Our target is DinB, a DNA damage-inducible protein from Flavobacteriales, although the chain we are using may be just one domain of it. The site is a surface formed mostly by helices and the loops between them, and the binder is a miniprotein of 63 residues.

Here is the target sequence: MKTNAFFKDAFEYTYYFNQQLIQLFEKNNQLIPEKSIQLLNHLINAQEIWNERILERKPAVSVWEIRLFENLKNYNETNYTNSLSILNSTELSRKIEYKNSAGTVFTNLVQDIIFHIINHATYHRAQIATNLKENGIEPINTDYIFYKRK

And here is the starting binder: QPPPESILERHRTMVEMQAQYRARYGAAFDGNADDLAGGDDGPNPLDRAGMREAAAFLAPYRR

Folding the sequences together gives this model.
């Protein structure tokens, strides 16, 4: 069970800092650069799409779509709940077959997909941090090790 | 002089521009390319410059 506990903790980390970032945008409202808005929506949308692919459902969002700001916290909460449901209900060694928008078929393990969700969100949060700093806004420190400290 | 847009208003504006672009360009806008969903570094169809250019072409407000 140690692998599921690791992923549960990693999804919790992802959820937590996504929520903190949404709050930062709210506090800095008109100062937030459009690229950061695009990236925040993107990383939330991407987790939804990957969760829906694992759950064999049709995603309700395009990966680069901009959604209403007041809904982003709820989308992030739903993503977290769905990712935990996947951990509880799906074997990590299960292969997921999916198609891109061009119709090309790919196959990946659930374990690799859920790691990709975590890694992808961290990657784009780092891009957001750089973009915010370039525009005079102090970014949040989202280092995983700080999340683990007590 | 109107106050600066809030983050809520900015998102609403971007959603509206997105809807105008989707209405004009249809399915090309709504594509969910694998490299955008699974690969991550594909072109962003909502690129700020491209989105402004499309909106200016479709909207008379940019005369």
């Amino acid at each position: 069970m140690k692998t599921n506990a690791f992923f549960k903790d990693a999804f919790e980390y992802t959820y937590y800092f996504n929520q903190q970032l949404i709050q930062l945008f709210e506090k800095n409202n008109q100062l937030i650069p459009e690229k950061s808005i695009q990236l925040l929506n993107h990383l939330i949308n991407a987790q939804e799409i990957w969760n829906e692919r694992i759950l064999e459902r049709k995603p309700a969002v395009s990966v680069w779509e901009i959604r209403l700001f007041e809904n982003l916290k709820n989308y992030n909460e739903t993503n977290y709940t769905n990712s935990l449901s996947i951990l509880n209900s799906t074997e990590l060694s299960r292969k997921i077959e999916y198609k891109n928008s061009a119709g090309t078929v790919f196959t990946n393990l659930v374990q690799d997909i859920i790691f990709h969700i975590i890694n992808h969100a961290t990657y784009h949060r780092a891009q957001i941090a750089t973009n915010l700093k370039e525009n005079g806004i102090e970014p949040i420190n989202t280092d995983y090790i700080f999340y683990k400290r007590k | 002089q109107p106050p600066p847009e809030s983050i809520l208003e900015r998102h609403r504006t971007m959603v509206e521009m997105q809807a105008q672009y989707r209405a004009r360009y249809g399915a090309a806008f709504d594509g969910n390319a694998d490299d955008l969903a699974g690969g991550d570094d594909g072109p962003n169809p909502l690129d700020r410059a491209g989105m402004r250019e499309a909106a200016a072409f479709l909207a008379p407000y940019r005369r």

Every structure and binding outcome that follows is computed; none is measured. We compare each variant with the baseline, meaning the best design so far, and you can try guessing each result as we go. Our first baseline is the starting binder, which cannot be placed on the target with any confidence.

We begin with R12I, in the binder's first helix, where the arginine has no contacts we can assign. Computed binding goes down. The variant has no reliable pose either, so contacts offer no explanation. Isoleucine branches close to the backbone and generally suits a helix less well than arginine, which may contribute.

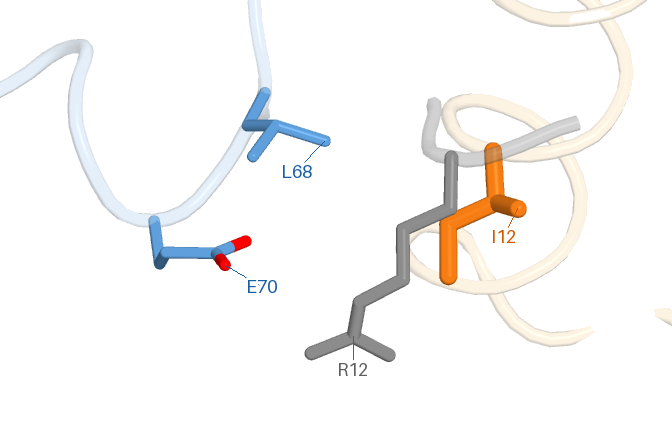
R12I is shown near target Leu68 and Glu70, with the old side chain in gray, the new one in orange and the target's residues in blue. Throughout, dashed lines are the polar contacts of just the one model drawn; only those that persist from model to model count as bonds in the text.

Next is I7L/A33S, which reshapes a hydrophobic side chain in the first helix and adds a hydroxyl in the long loop between the helices. Neither original residue has a known partner. The pair sends computed binding down. The binder's position remains uncertain, and we cannot tell which edit is responsible.

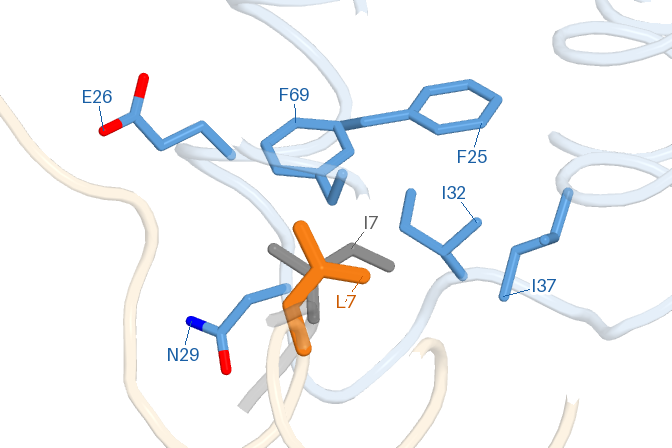
I7L is shown among target Phe25, Glu26, Asn29, Ile32, Ile37 and Phe69.

Over in the second helix, R48G removes the side chain of an arginine whose contacts are also undefined. Computed binding stays about the same, so we keep the baseline. The glycine finds no consistent partner on the target, which suggests that this position matters little to the interface.

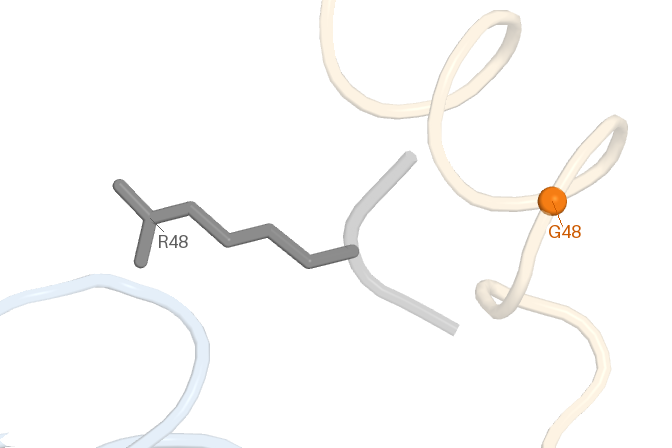
R48G is shown with the old binder laid onto the new pose and no target residue close enough to draw.

N32V exchanges a polar loop residue, again without assigned contacts, for a small hydrophobic one. Here computed binding goes down, and no dependable pose emerges. Asparagine can adopt turn shapes that valine resists, so the cost could lie within the loop itself.

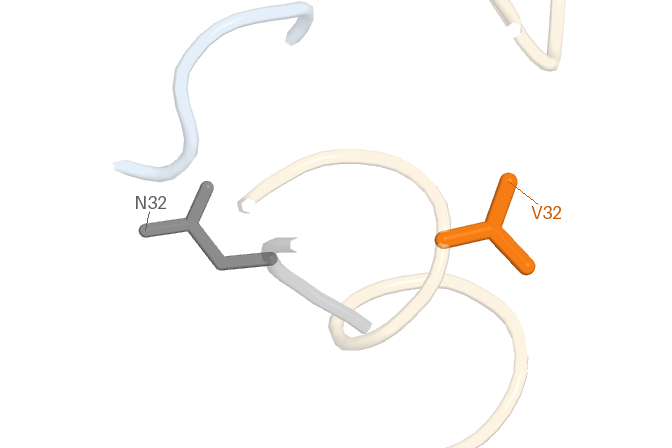
N32V is shown with the old binder overlaid on the new pose and no target residue within drawing range.

Just ahead of the first helix, S6Q puts a longer polar side chain in place of a serine with no established partner. Computed binding goes down, with the binder still unplaced. Serine often caps the start of a helix, and glutamine may do that job less well.

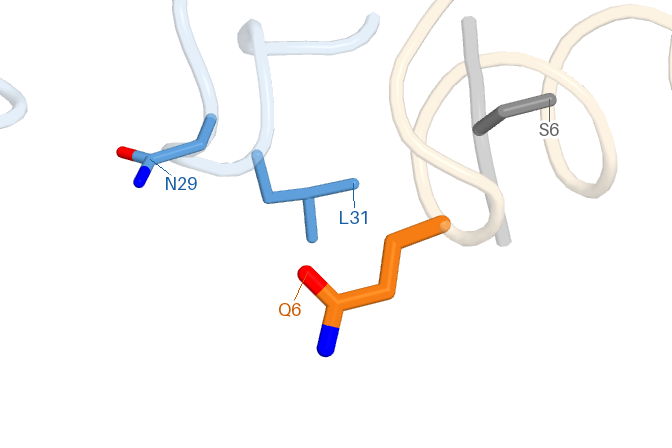
S6Q is shown beside target Asn29 and Leu31.

Now consider H11F, in the first helix, which trades a polar ring of unknown contacts for a hydrophobic ring. There is little change in computed binding, and the edit is left behind. The phenylalanine does settle against target Phe25, Ile37, Phe69 and Leu72. That nonpolar patch is a sensible home for it, but plausible contacts evidently do not guarantee a gain.

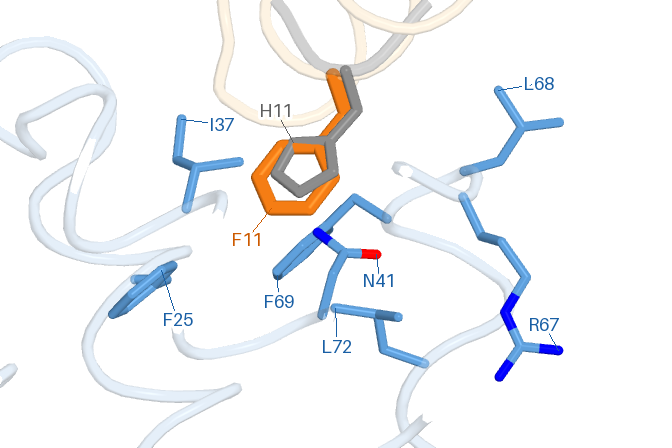
H11F is shown with target Phe25, Ile37, Asn41, Arg67, Leu68, Phe69 and Leu72.

L36F enlarges a hydrophobic residue in the long loop, where we cannot say what the leucine touches. Computed binding holds roughly level. The placement is too uncertain to tell us whether the ring reaches the target.

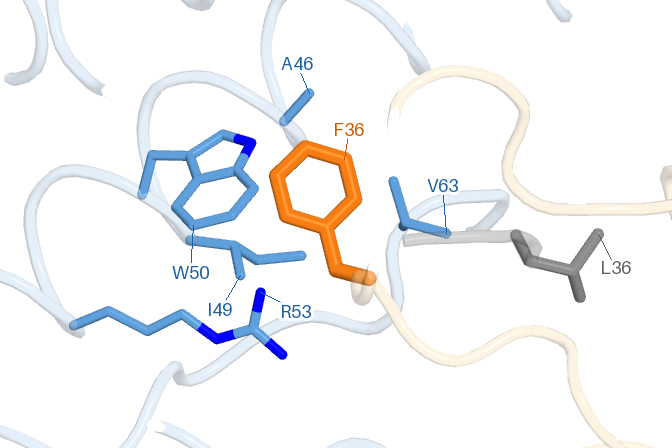
L36F is shown near target Ala46, Ile49, Trp50, Arg53 and Val63, with the old binder laid onto the new pose.

R12T returns to binder Arg12, still without defined contacts, and substitutes a small polar residue. Computed binding goes down, and the pose stays unresolved. Threonine and isoleucine both remove the positive charge and both branch near the backbone, so either feature might account for the two losses.

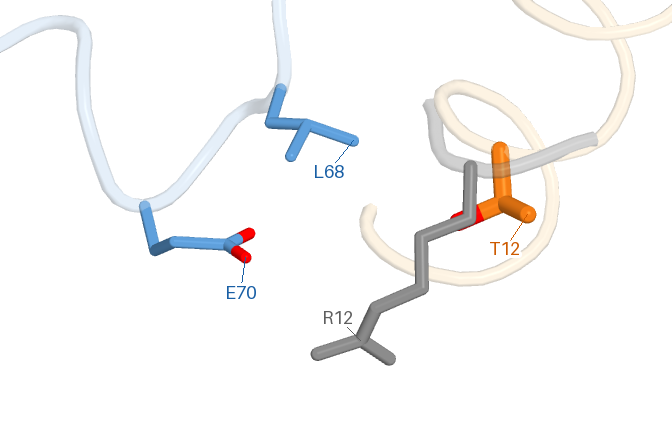
R12T is shown near target Leu68 and Glu70.

G50F puts an aromatic ring on the second helix, replacing a glycine with no known contacts. Computed binding goes up, and this variant becomes the baseline. The binder now has a credible pose, with its Phe50 resting against target Ile66. The ring probably supplies a hydrophobic foothold, and replacing a flexible glycine may also steady the helix.

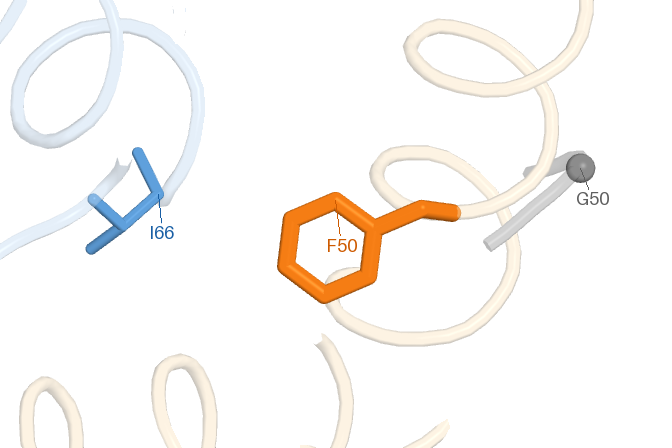
G50F is shown with target Ile66, the old binder laid onto the new pose.

With Phe50 carried forward, D41S removes a negative charge from the binder's long loop, where the aspartate has no regular partner. Computed binding is essentially unchanged, so Asp41 stays. The serine makes no lasting contact either. The backbone of neighboring Gly42 gains a hydrogen bond to target Trp64, apparently without much net benefit.

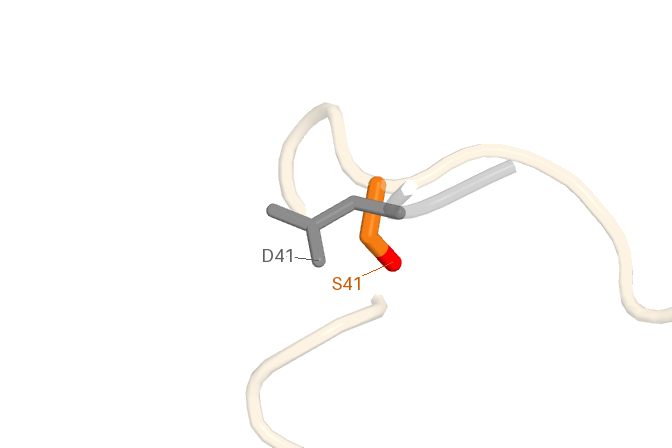
D41S is shown with no target residue near enough to draw.

One residue along, G42P replaces that glycine, which only grazes target Trp64 in the baseline. Computed binding goes up sharply, and we keep the proline. Pro42 lies against Trp64, while binder Pro43 gives up its own contact there. Elsewhere, the backbones of binder Ile7 and Asp40 gain hydrogen bonds to target Asn29 and Lys35, respectively, and binder His11 meets target Leu68. Proline sits well on aromatic rings and restricts the backbone, so the likely explanation combines better packing with a more ordered loop.

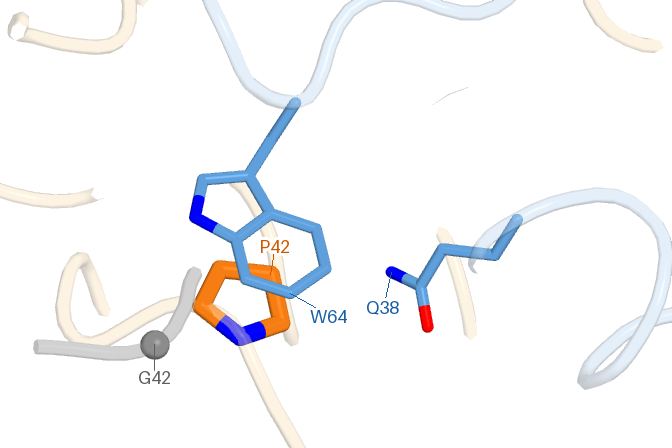
G42P is shown beside target Gln38 and Trp64.

H11W/F50M changes both helices. Binder His11 currently touches target Ile37, Leu68 and Phe69 and hydrogen-bonds to Asn41, while binder Phe50 leans on target Ile66. Computed binding goes down a long way. The tryptophan contacts target Phe25, Ile37, Ile66, Phe69 and Leu72 and hydrogen-bonds to the backbone of Arg67, but the bond to Asn41 is gone. The methionine finds no stable contact. Binder Ile7 also loses its bond to target Asn29, and binder Arg62 leaves target Leu31. The larger ring may disturb the fit, or the missing phenylalanine may be the main cost; this pair cannot separate the two.

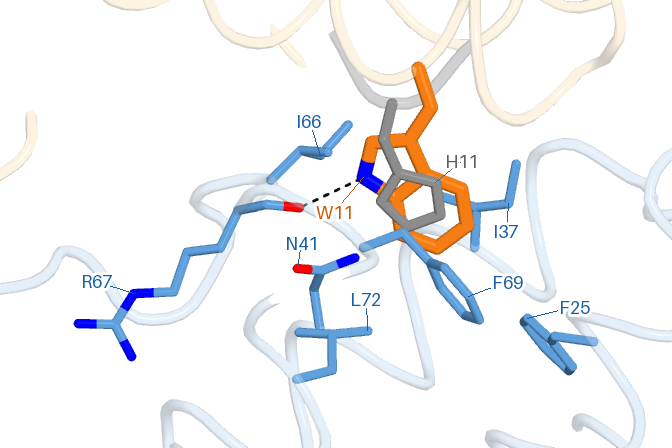
H11W is shown among target Phe25, Ile37, Asn41, Ile66, Arg67, Phe69 and Leu72.

Q18I/D35V makes two polar binder residues hydrophobic. Gln18, in the first helix, lies against target Glu65 and Ile66 and hydrogen-bonds to the Ile66 backbone. Binder Asp35, in the loop, just brushes target Val63. Computed binding goes down steeply, and the binder no longer has a trustworthy pose. An isoleucine side chain cannot make the glutamine's hydrogen bond, which is a plausible cause, although the valine may share the blame.

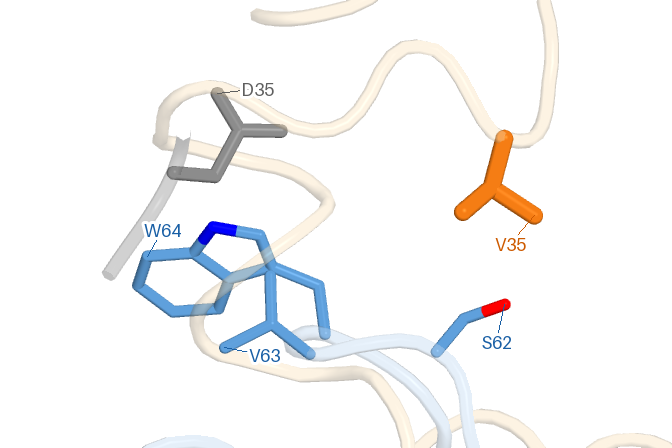
D35V is shown near target Ser62, Val63 and Trp64, with the variant laid onto the earlier design's pose.

Near the binder's amino terminus, E5M replaces a glutamate that rests on target Gln30. Computed binding goes up, and Met5 joins Pro42 and Phe50 in the baseline. The methionine itself only skims target Asn29 and Gln30, so look at the rest of the binder. Pro4 now meets target Gln30, while binder Arg10 loses its packing and hydrogen bond there. The bond from binder Ile7 to target Asn29 becomes backbone to backbone, and binder Pro42 reaches target Gln38. The benefit may come from this reseating, or from shedding a negative charge, more than from anything the methionine touches.

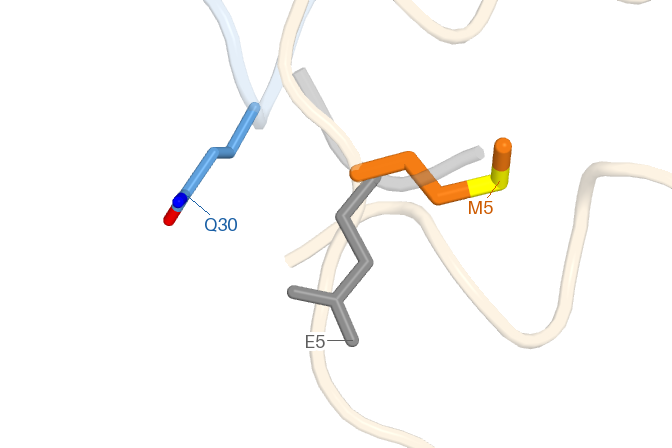
E5M is shown next to target Gln30.

L8R/D47Q makes one edit in each helix. Binder Leu8 sits against target Phe69, and binder Asp47 has only a glancing contact with target Trp64. Together they take computed binding up, so both enter the baseline. Arg8 keeps the Phe69 contact and adds a salt bridge to target Glu26, while Gln47 lightly touches target Ser62 and Trp64.

The pose also shifts. Binder Leu36 meets target Val61, and binder Asp41 trades a salt bridge with target Lys35 for hydrogen bonds, one from its backbone to Trp64 and one to the backbone of Ser101. Binder Pro42 comes away from target Gln38 and Trp64. Arginine looks well suited here, with a hydrocarbon stem for the ring and a charged tip for the glutamate, but neither edit is tested alone, so the credit belongs to the pair.

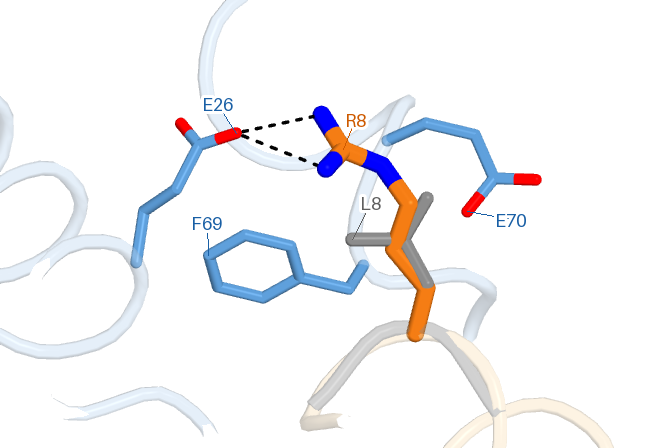
L8R is shown with target Glu26, Phe69 and Glu70.

S6T adds a methyl group to a binder serine that is marginally in contact with target Asn29 and Gln30. Computed binding hardly moves, and the serine stays. The threonine fits more closely against Asn29, while binder Leu36 loses target Val61. Unlike the earlier glutamine, threonine keeps a short, helix-capping side chain, which might explain why it is tolerated, though the two are tested on different baselines.

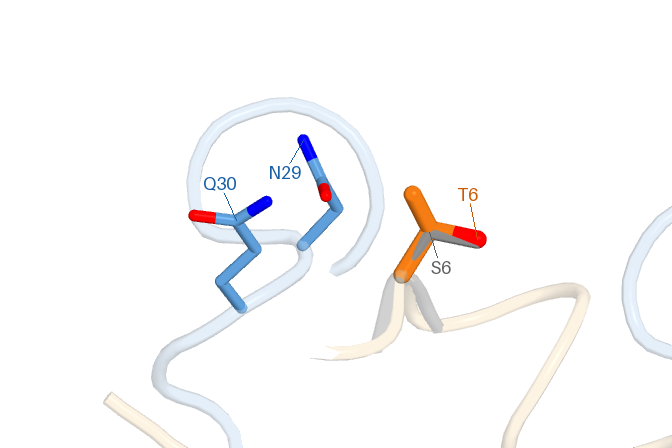
S6T is shown beside target Asn29 and Gln30.

A33P/L36D alters the long loop, where binder Ala33 scarcely reaches target Lys58 and binder Leu36 lies along target Pro59, Ala60 and Val61. Computed binding comes out about even, and neither edit is kept. Pro33 rests on target Val63, while Asp36 has no persistent partner. Binder Asn32 meets target Asn100, and binder Asp34 gains a salt bridge to target Arg53 and a contact with Tyr98. Meanwhile, binder Asp41 loses its hydrogen bonds to target Trp64 and Ser101. The loop seems to exchange one set of contacts for another of similar value.

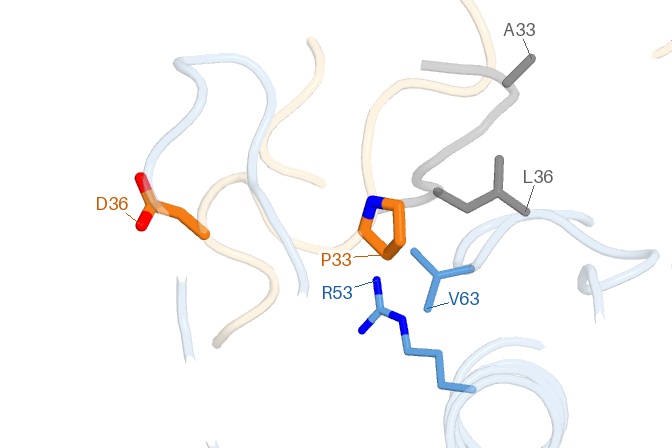
A33P/L36D is shown near target Arg53 and Val63, with the old binder laid onto the new pose.

The best design overall therefore carries E5M/L8R/G42P/D47Q/G50F. Its computed binding is far above that of the start, and its interface is predicted with confidence.

Here is its sequence: QPPPMSIRERHRTMVEMQAQYRARYGAAFDGNADDLAGGDDPPNPLQRAFMREAAAFLAPYRR

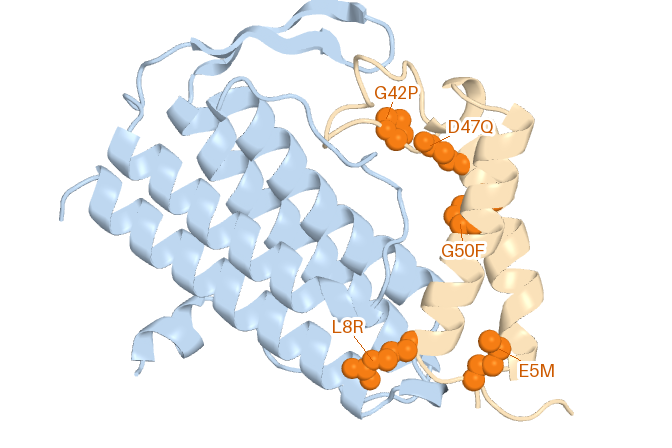
The whole final complex is shown with the target in pale blue, the binder in pale orange and the side chains that differ from the start as orange spheres.

So what does this target want from a binder? The predictions favor a first helix that covers the target's hydrophobic surface around Ile37, Ile66, Leu68 and Phe69, using nonpolar side chains at binder Ile7, Met14 and Val15. Polar groups in the best design have specific partners: binder His11 with target Asn41, binder Gln18 with the target's Ile66 backbone, and binder arginines 8, 10, 22 and 62 with the target's Glu26, Glu34 and Glu65. Several of these positions are never varied, so their roles rest on the modelled structure alone.

The clearest support, from single edits, is for an aromatic ring at binder position 50 facing target Ile66, methionine in place of glutamate at 5, and proline at 42. That proline may serve mainly to shape the loop, since in the final pose it is binder Asp41, Pro43 and Met51 that hold target Trp64. Binder positions 36 and 48 appear more forgiving.

As for what to avoid, the predictions disfavor isoleucine or threonine at binder position 12, glutamine at 6 and valine at 32, at least in the starting design. The largest losses come from enlarging His11 while replacing Phe50, and from making Gln18 and Asp35 hydrophobic together. On this target, the predictions favor hydrophobic contact that leaves the neighboring hydrogen bonds satisfied.